The target is a mannosyl-glycoprotein endo-beta-N-acetylglucosaminidase from Pelosinus propionicus DSM 13327, or possibly one domain of it, with the sequence: MTPDEYLEMITGKAKEICGNYGLPYACCVAQGAIESQWGKYGIGNGGYNIFGRKYGGEFDYVEVPTQEDDGTGSWYTINARFVSYPSIGDAINDWCQLMIWGPYKQYSDQYIHDQDLEAFVRGIGSVYATDIYYADKVMQTIKACDLY

The starting design is a minibinder of 75 residues: MRDARKQLGYIAYDLIRHPDGDDYDRALRRAERYLEETLDELDERDEGDLSEGERALRDWARDTLEEVREALEER

Predicted starting complex, target first:
């Protein structure tokens, strides 16, 4: 899947669903691109699990062989369960519901109030990933896709 | 590939939506594991190295871990 194909697949649905939550579709689209390399590594049915959500009992799942470091420089394989979504809309809705709960809620509330996209991205990025450059990557992706 | 942080919100959300399902015990044990891993990581770092978001995550994770452990005791 090319970046243009990814954007065509997700952007319309992201605008619709994120808009219903008052959340920024640009962040949703950009995070999905980063996490799945523009859909290339999407998991499950249709590759719709673009965020790499592990199975927690909702929807279906697929098992994916995952290599783990045993702490000695040796690797072993386990079968991790990842969500298999019926549609890209389900994946987007799941992202939105994640953003309005728990450690993300304060940043969603802030965005709904002031529409400060960068503050939202930096807030949720610091929670979402250990990579200290994650928010910069999201913002760079949003700018590159400032096609919308 | 394994970032417990990325999964924590989904786990908390799953617990809210499926409080009595067959996966509830599995979700609780997974939540406990990921919360402990996240707190171990954050507690190993100097306070000055944590961002505001990381401090908020740590506080949320401590409160949530307490709730998860209480739920596990009722099982």
């Amino acid at each position: 899947m090319t970046p243009d194909e990814y954007l065509e697949m997700i952007t319309g649905k992201a605008k619709e669903i994120c808009g219903n939550y008052g959340l920024p579709y640009a962040c949703c689209v950009a995070q999905g691109a980063i996490e799945s390399q523009w859909g290339k590594y999407g998991i499950g049915n249709g590759g719709y699990n673009i965020f790499g959500r592990k199975y927690g009992g909702e929807f279906d799942y697929v098992e994916v062989p995952t290599q783990e470091d045993d702490g000695t420089g040796s690797w072993y394989t386990i079968n991790a369960r990842f969500v298999s979504y019926p549609s890209i809309g389900d994946a987007i809705n799941d992202w939105c519901q994640l953003m309005i709960w728990g450690p993300y809620k304060q940043y969603s509330d802030q965005y709904i109030h002031d529409q400060d996209l960068e503050a939202f991205v930096r807030g949720i990025g610091s929670v979402y990933a250990t990579d200290i450059y994650y928010a910069d990557k999201v913002m760079q992706t949003i700018k590159a896709c400032d096609l919308y | 590939m394994r970032d417990a942080r990325k999964q924590l919100g989904y786990i908390a959300y799953d617990l809210i939506r499926h409080p009595d399902g067959d996966d509830y015990d599995r979700a609780l044990r997974r939540a406990e594991r990921y919360l402990e891993e996240t707190l171990d990581e954050l507690d190993e770092r100097d306070e000055g190295d944590l961002s505001e978001g990381e401090r908020a995550l740590r506080d949320w994770a401590r409160d949530t871990l307490e709730e998860v452990r209480e739920a596990l005791e009722e099982r």

The site on the target combines loops bearing Arg53, Lys54 and Glu58, a strand bearing Arg81, and a more hydrophobic set of residues that includes Leu98, Trp101, Pro103, Tyr107, Val127 and Tyr128. All structures and outcomes described here are computed predictions that remain unverified by measurement. The starting design, which cannot be placed reliably on the target, is the first incumbent, and each trial modifies the incumbent of the moment.

Carrying R2H/E54W, the binder is predicted to bind more weakly than the incumbent, and the pair is dropped. The substitutions remove charges from the binder's N-terminal loop and helix 3, but neither design has a dependable pose from which to explain the loss.

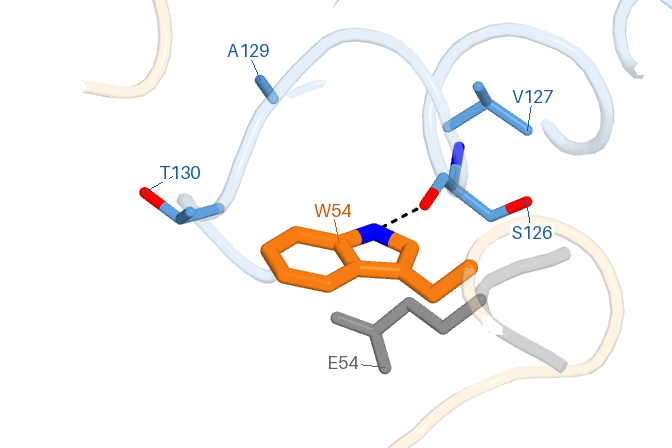
The E54W substitution, with the old side chain in gray, the new one in orange, and target residues Ser126, Val127, Ala129 and Thr130 in blue. Only one of the repeated predictions is pictured each time, with dashes for its possible hydrogen bonds; the discussion ignores those that don't recur across predictions.

It seems from the prediction that G53F, placed in the incumbent, is unfavorable to binding, so it is not kept. An aromatic ring replaces glycine in helix 3, yet the binder's placement stays uncertain and the cause is unclear.

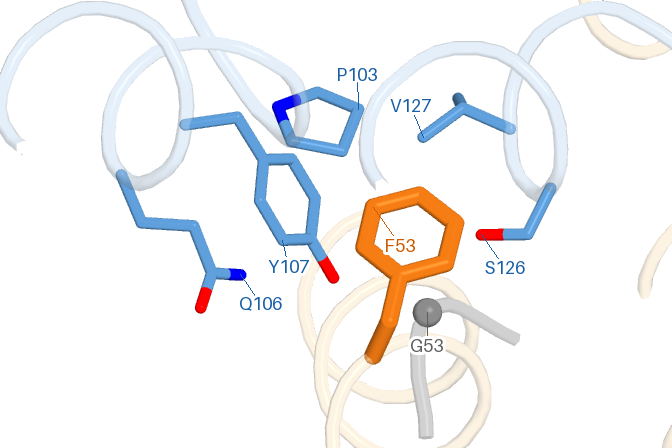
G53F with target residues Pro103, Gln106, Tyr107, Ser126 and Val127.

Swapped into the incumbent, R17Y/R26Y leaves predicted binding about the same. Exchanging arginines in helices 1 and 2 for tyrosines yields no settled pose, and the starting design stands.

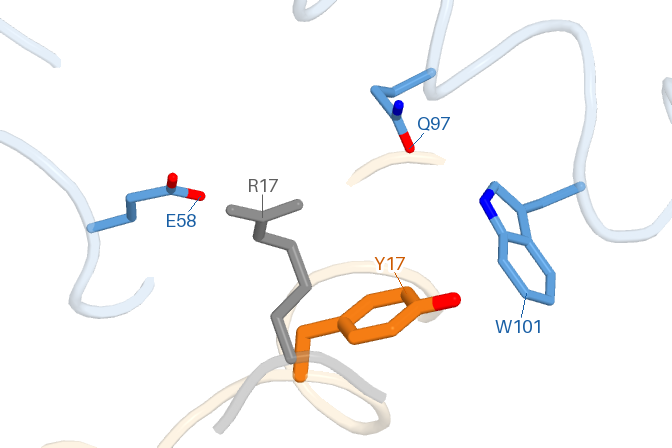
R17Y with target residues Glu58, Gln97 and Trp101.

With E37A, the binder is expected to bind much as the incumbent does, and the substitution is set aside. Alanine generally suits a helix, but trimming this glutamate from helix 2 leaves the interface undefined.

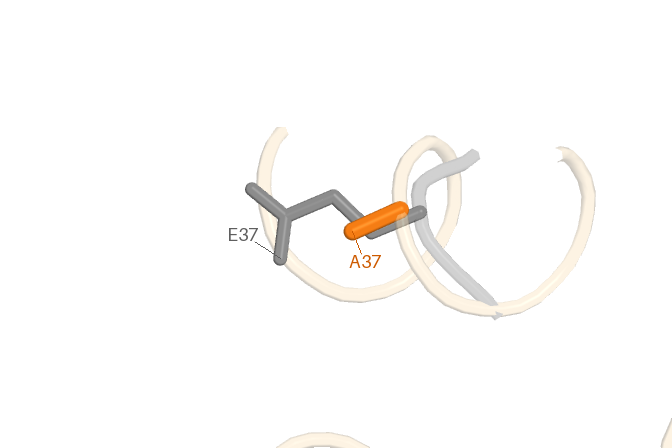
E37A, with no target residue near enough to be drawn.

I16E/H18Y appears favorable to modelled binding and gives a new incumbent. The binder now adopts a credible pose. Its Glu16, in helix 1, lies against target Trp101 and hydrogen bonds to it, as a carboxylate can with an indole NH. Its Tyr18, in the following loop, rests on target Gly57 and Glu58 and hydrogen bonds to the latter. Both side chains combine packing with a polar interaction, and their contributions cannot be separated.

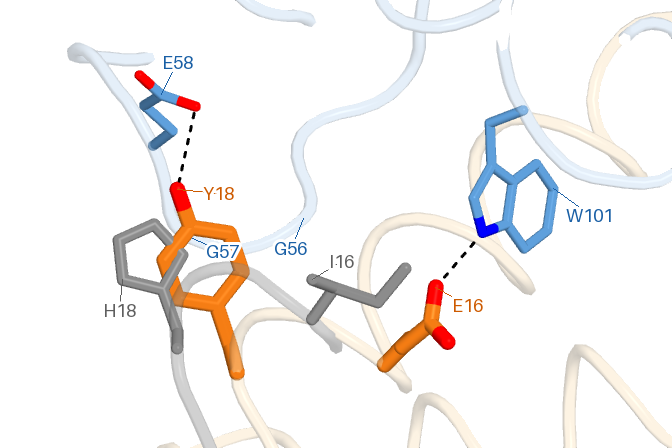
I16E/H18Y with target residues Gly56, Gly57, Glu58 and Trp101.

Introduced into the incumbent, G53P boosts predicted binding and is retained. The binder's Gly53 only grazes target Tyr107 and Ser126, whereas proline sits against Tyr107 and Gly123. Its compact ring plausibly adds nonpolar contact while stiffening this part of helix 3. Phenylalanine was tried here before the binder had a defined pose, so the two are not directly comparable. Elsewhere, binder Lys6 trades packing against target Glu35 for a hydrogen bond to the backbone of target Phe51.

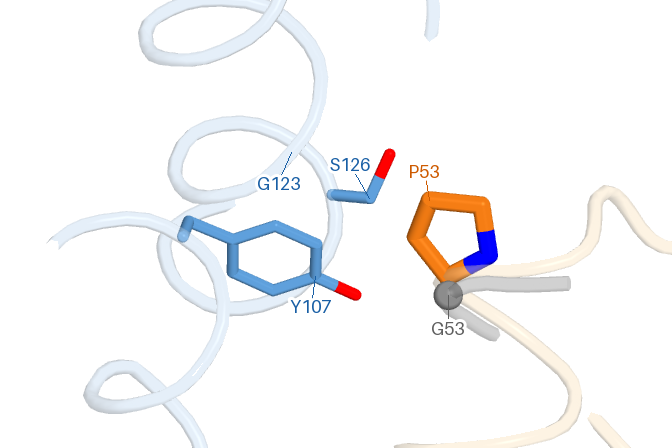
G53P with target residues Tyr107, Gly123 and Ser126.

Carrying G9P, the binder is predicted to be about as strong as the incumbent, which stays. In helix 1, Gly9 brushes target Leu98 and Trp101, while proline meets target Pro103 and Tyr104. Binder Pro53 gains contact with target Ser126, but binder Lys6 loses its bond to target Phe51. The added packing may be offset by that loss or by the strain of proline within a helix.

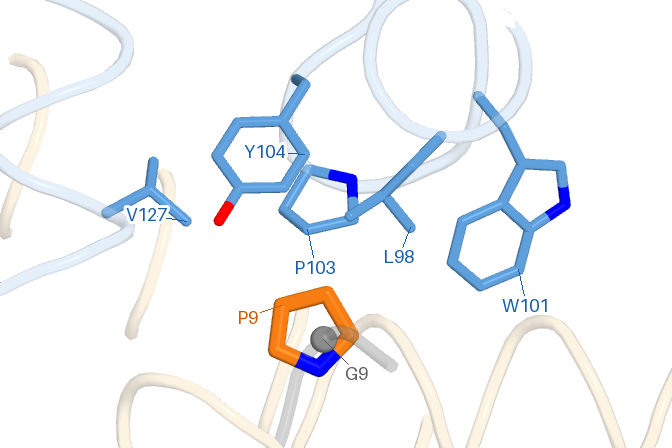
G9P with target residues Leu98, Trp101, Pro103, Tyr104 and Val127.

It seems that Y13S is unfavorable to computed binding, and the tyrosine is kept. From helix 1, Tyr13 spans target Gln97, Leu98 and Trp101 and hydrogen bonds to Gln97, whereas serine reaches only Trp101. Binder Tyr18 also loses its contact with target Gly57 and its bond to target Glu58. New packing between binder Leu57 and target Pro103 apparently cannot replace the broad surface of the ring.

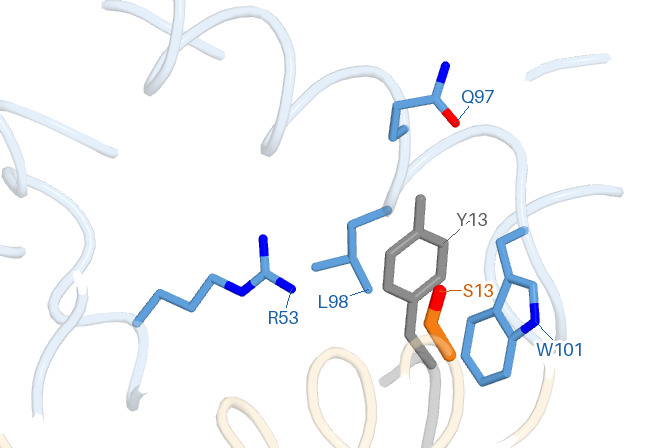
Y13S with target residues Arg53, Gln97, Leu98 and Trp101.

Swapped into the incumbent, D23W/R30K does not appreciably alter predicted binding and is not adopted. In helix 2, Asp23 forms a salt bridge with target Arg81, while tryptophan merely skims target Tyr55. Binder Lys30 lacks even the faint contact of Arg30 with target Lys54. The salt bridge thus appears dispensable in this setting.

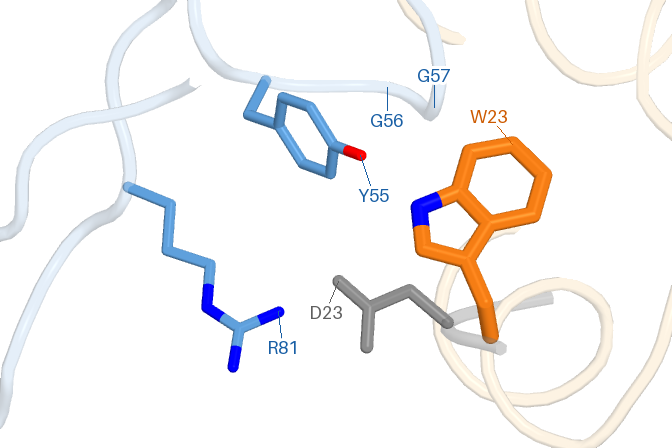
D23W with target residues Tyr55, Gly56, Gly57 and Arg81.

With R5A/D23N, the binder is expected to be far weaker than the incumbent, and the pair is rejected. In helix 1, Arg5 hydrogen bonds to the backbone of target Ser126 and Ala129 and lies along the target from Val127 to Thr130, while binder Asp23 pairs with target Arg81. Without them, no reliable pose remains. The earlier tolerance at position 23 casts suspicion on R5A, although this trial does not isolate it.

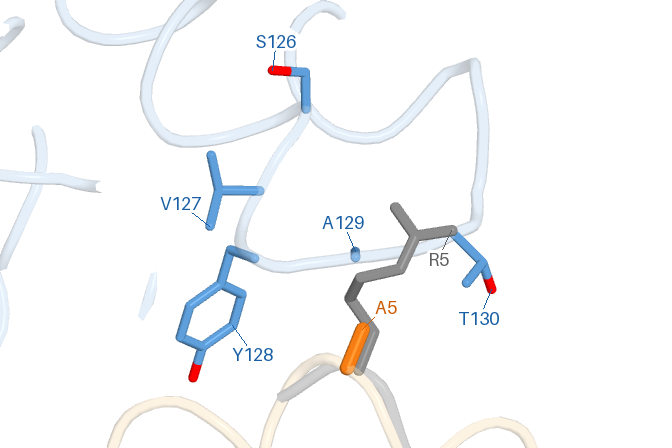
R5A with target residues Ser126 through Thr130.

R5Y, placed alone in the incumbent, appears highly unfavorable to modelled binding and is discarded. The pose again becomes uncertain, this time with binder Asp23 intact. Bulk at position 5 is seemingly insufficient, perhaps because tyrosine cannot match the flexible reach of arginine or its ability to donate hydrogen bonds to several backbone carbonyls.

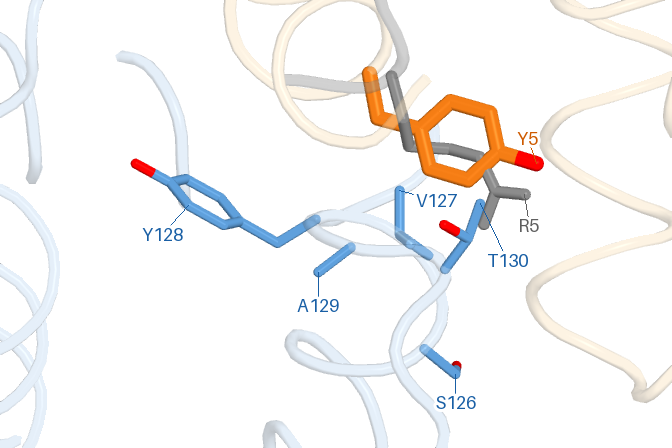
R5Y with target residues Ser126 through Thr130.

Introduced into the incumbent, A27D/R30E strengthens predicted binding and is carried forward. Both positions lie in helix 2. Binder Arg30 only just reaches the like-charged Lys54 of the target, whereas Glu30 forms a salt bridge with it. Position 27 makes no lasting contact before or after. Better charge complementarity is a reasonable explanation, and either acid may contribute.

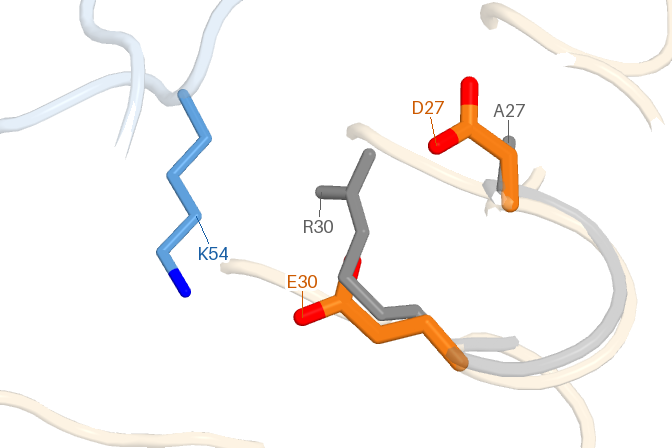
A27D/R30E with target residue Lys54.

Carrying K6V/D23N, the binder is predicted to be much weaker, and the incumbent stands. In helix 1, Lys6 by now forms a salt bridge with target Glu35, bonds to the backbone of target Phe51, and meets target Tyr128 through packing and a main-chain hydrogen bond. Valine preserves only the packing. Binder Asn23 gives up the salt bridge to target Arg81, while binder Arg5 loses its bond to target Ala129 and binder Tyr13 its contact with target Leu98. The lysine is the likelier source of the decline, though the effects are confounded.

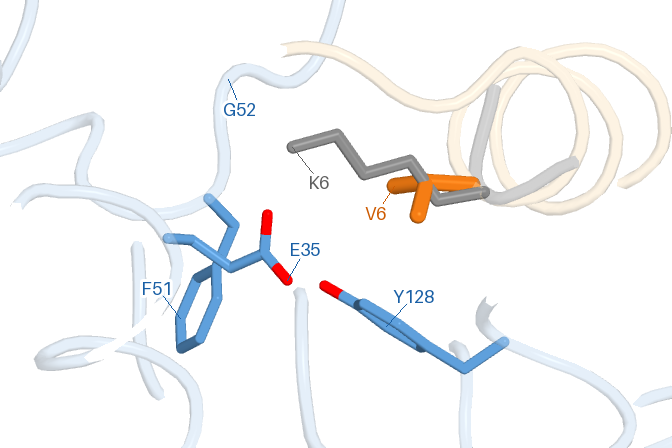
K6V with target residues Glu35, Phe51, Gly52 and Tyr128.

It seems that Q7E is favorable to computed binding, and it joins the incumbent. In helix 1, Gln7 hydrogen bonds to the backbone of target Gly52 and Lys54, whereas glutamate retains only the packing against Lys54. Binder Asp3 gains contact with target Thr130, and binder Tyr10 a hydrogen bond to target Tyr128. However, binder Arg5 leaves Tyr128, and binder Glu30 loses its salt bridge. These mixed changes do not clearly explain the gain, which may reflect general attraction to the basic target loop.

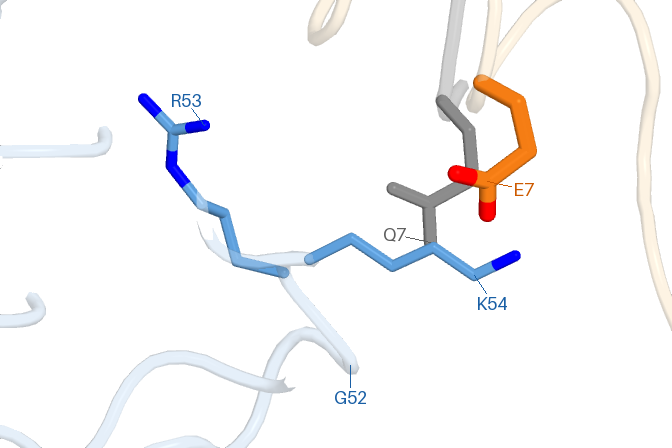
Q7E with target residues Gly52, Arg53 and Lys54.

Swapped into the incumbent, E7K/Y10R severely impairs predicted binding and is dropped. Binder Lys7 no longer rests on target Lys54. One helical turn along, Tyr10 had packed against target Arg53 and Leu98 and bonded to target Tyr128, whereas Arg10 lies against target Gly52 and Arg53, bringing like charges together. Binder Lys6 also loses its bond to target Phe51. Repulsion probably outweighs the gains elsewhere, including the restored salt bridge of binder Glu30.

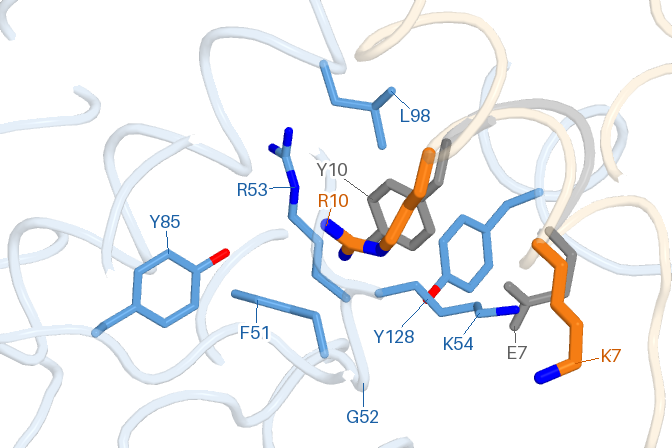
E7K/Y10R with target residues including Gly52, Arg53, Lys54, Leu98 and Tyr128.

With K6S, the binder is expected to be far weaker than the incumbent, so lysine remains. Serine keeps the packing and main-chain hydrogen bond with target Tyr128 but reaches neither Glu35 nor Phe51 of the target. This substitution isolates position 6 and suggests that its value lies in the long, charged side chain.

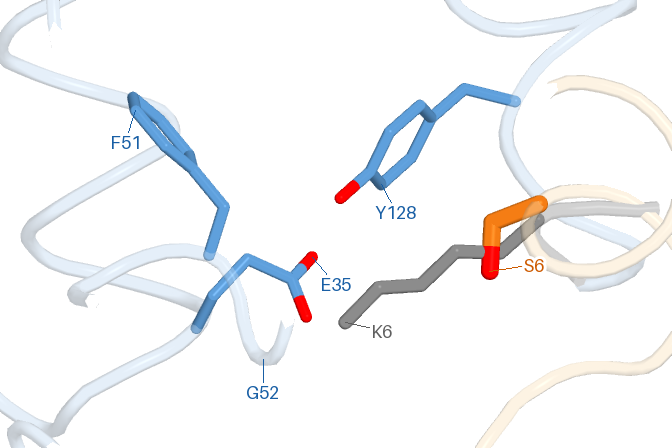
K6S with target residues Glu35, Phe51, Gly52 and Tyr128.

A12I appears largely inconsequential for modelled binding and is not retained. Alanine and isoleucine at this helix 1 position both touch target Trp101, and binder Tyr10 loses its bond to target Tyr128. The extra hydrophobic bulk brings no evident benefit.

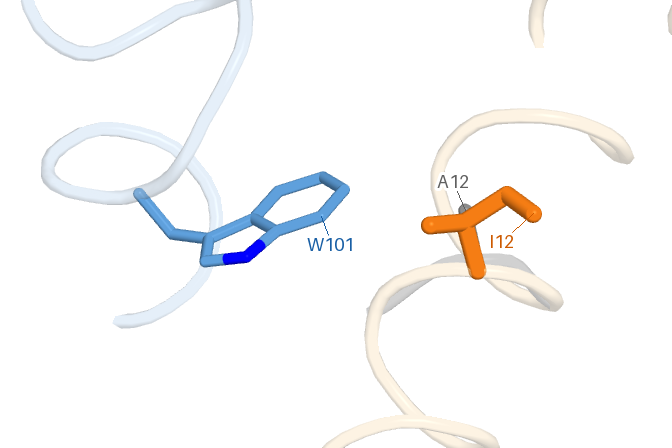
A12I with target residue Trp101.

Introduced into the incumbent, Y10E/G21S/D23E improves predicted binding and is adopted. Binder Glu10 forms a salt bridge with target Arg53, giving up the tyrosine's contacts with target Leu98 and Tyr128. In the binder loop, Ser21 bonds to the backbone of target Gly56, where glycine made no stable contact. Binder Glu23 maintains the salt bridge to target Arg81 and, being longer, also packs against it and target Tyr55. Binder Glu7 exchanges packing for a salt bridge with target Lys54, and binder Asp22 pairs with Arg81, although binder Lys6 loses its bridge to target Glu35. Charge matching plausibly underlies the gain, but no single substitution can be credited.

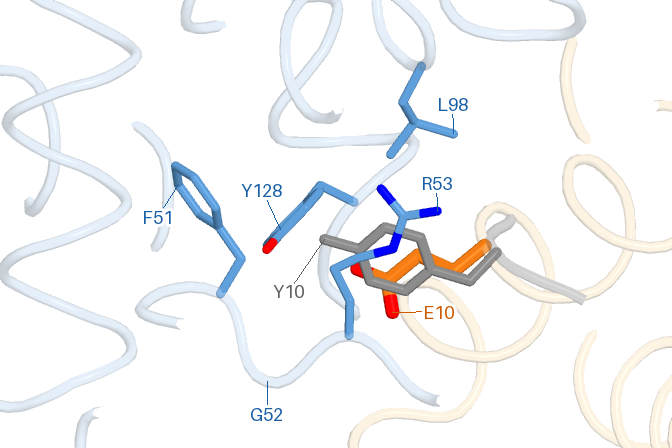
Y10E with target residues Phe51, Gly52, Arg53, Leu98 and Tyr128.

The best design overall carries Q7E/Y10E/I16E/H18Y/G21S/D23E/A27D/R30E/G53P, has a confidently modelled interface, and is predicted to bind far better than the start. Its sequence is: MRDARKELGEIAYDLERYPDSDEYDRDLREAERYLEETLDELDERDEGDLSEPERALRDWARDTLEEVREALEER

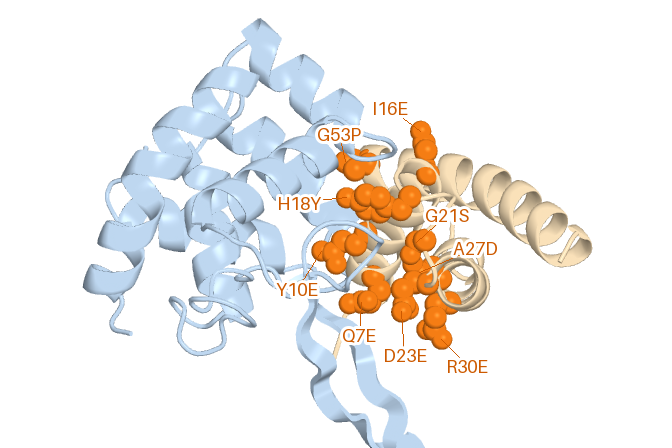
The whole final complex, with the target in pale blue, the binder in pale orange, and side chains that differ from the start as orange spheres.

The predictions favor a binder anchored by helix 1, with arginine at position 5 to bond to the target backbone, lysine at 6 to reach toward target Phe51 and Glu35, and a large ring such as tyrosine at 13 to cover target Gln97, Leu98 and Trp101. Either polar contact of the lysine side chain can lapse without a net penalty, but the variants lacking both fare much worse. Around these anchors, the predictions favor Glu16 and Tyr18 as a pair, facing target Trp101 and Glu58, and a compact proline at 53 against target Tyr107. Binder Leu57 and Trp60 extend the hydrophobic contact of helix 3, although neither is varied here.

Toward the target's Arg53, Lys54 and Arg81, the favored side chains are acidic, notably glutamates at binder positions 7, 10 and 23, accompanied by a small hydrogen-bonding serine at 21. Acids at 27 and 30 help as a pair when introduced, though neither contacts the target in the final model. The predictions argue against placing positive charges at 7 and 10 together, shortening the side chains at 6 or 13, or exchanging the binder's Arg5 for aromatic bulk, and they offer no reward for proline at 9 or isoleucine at 12.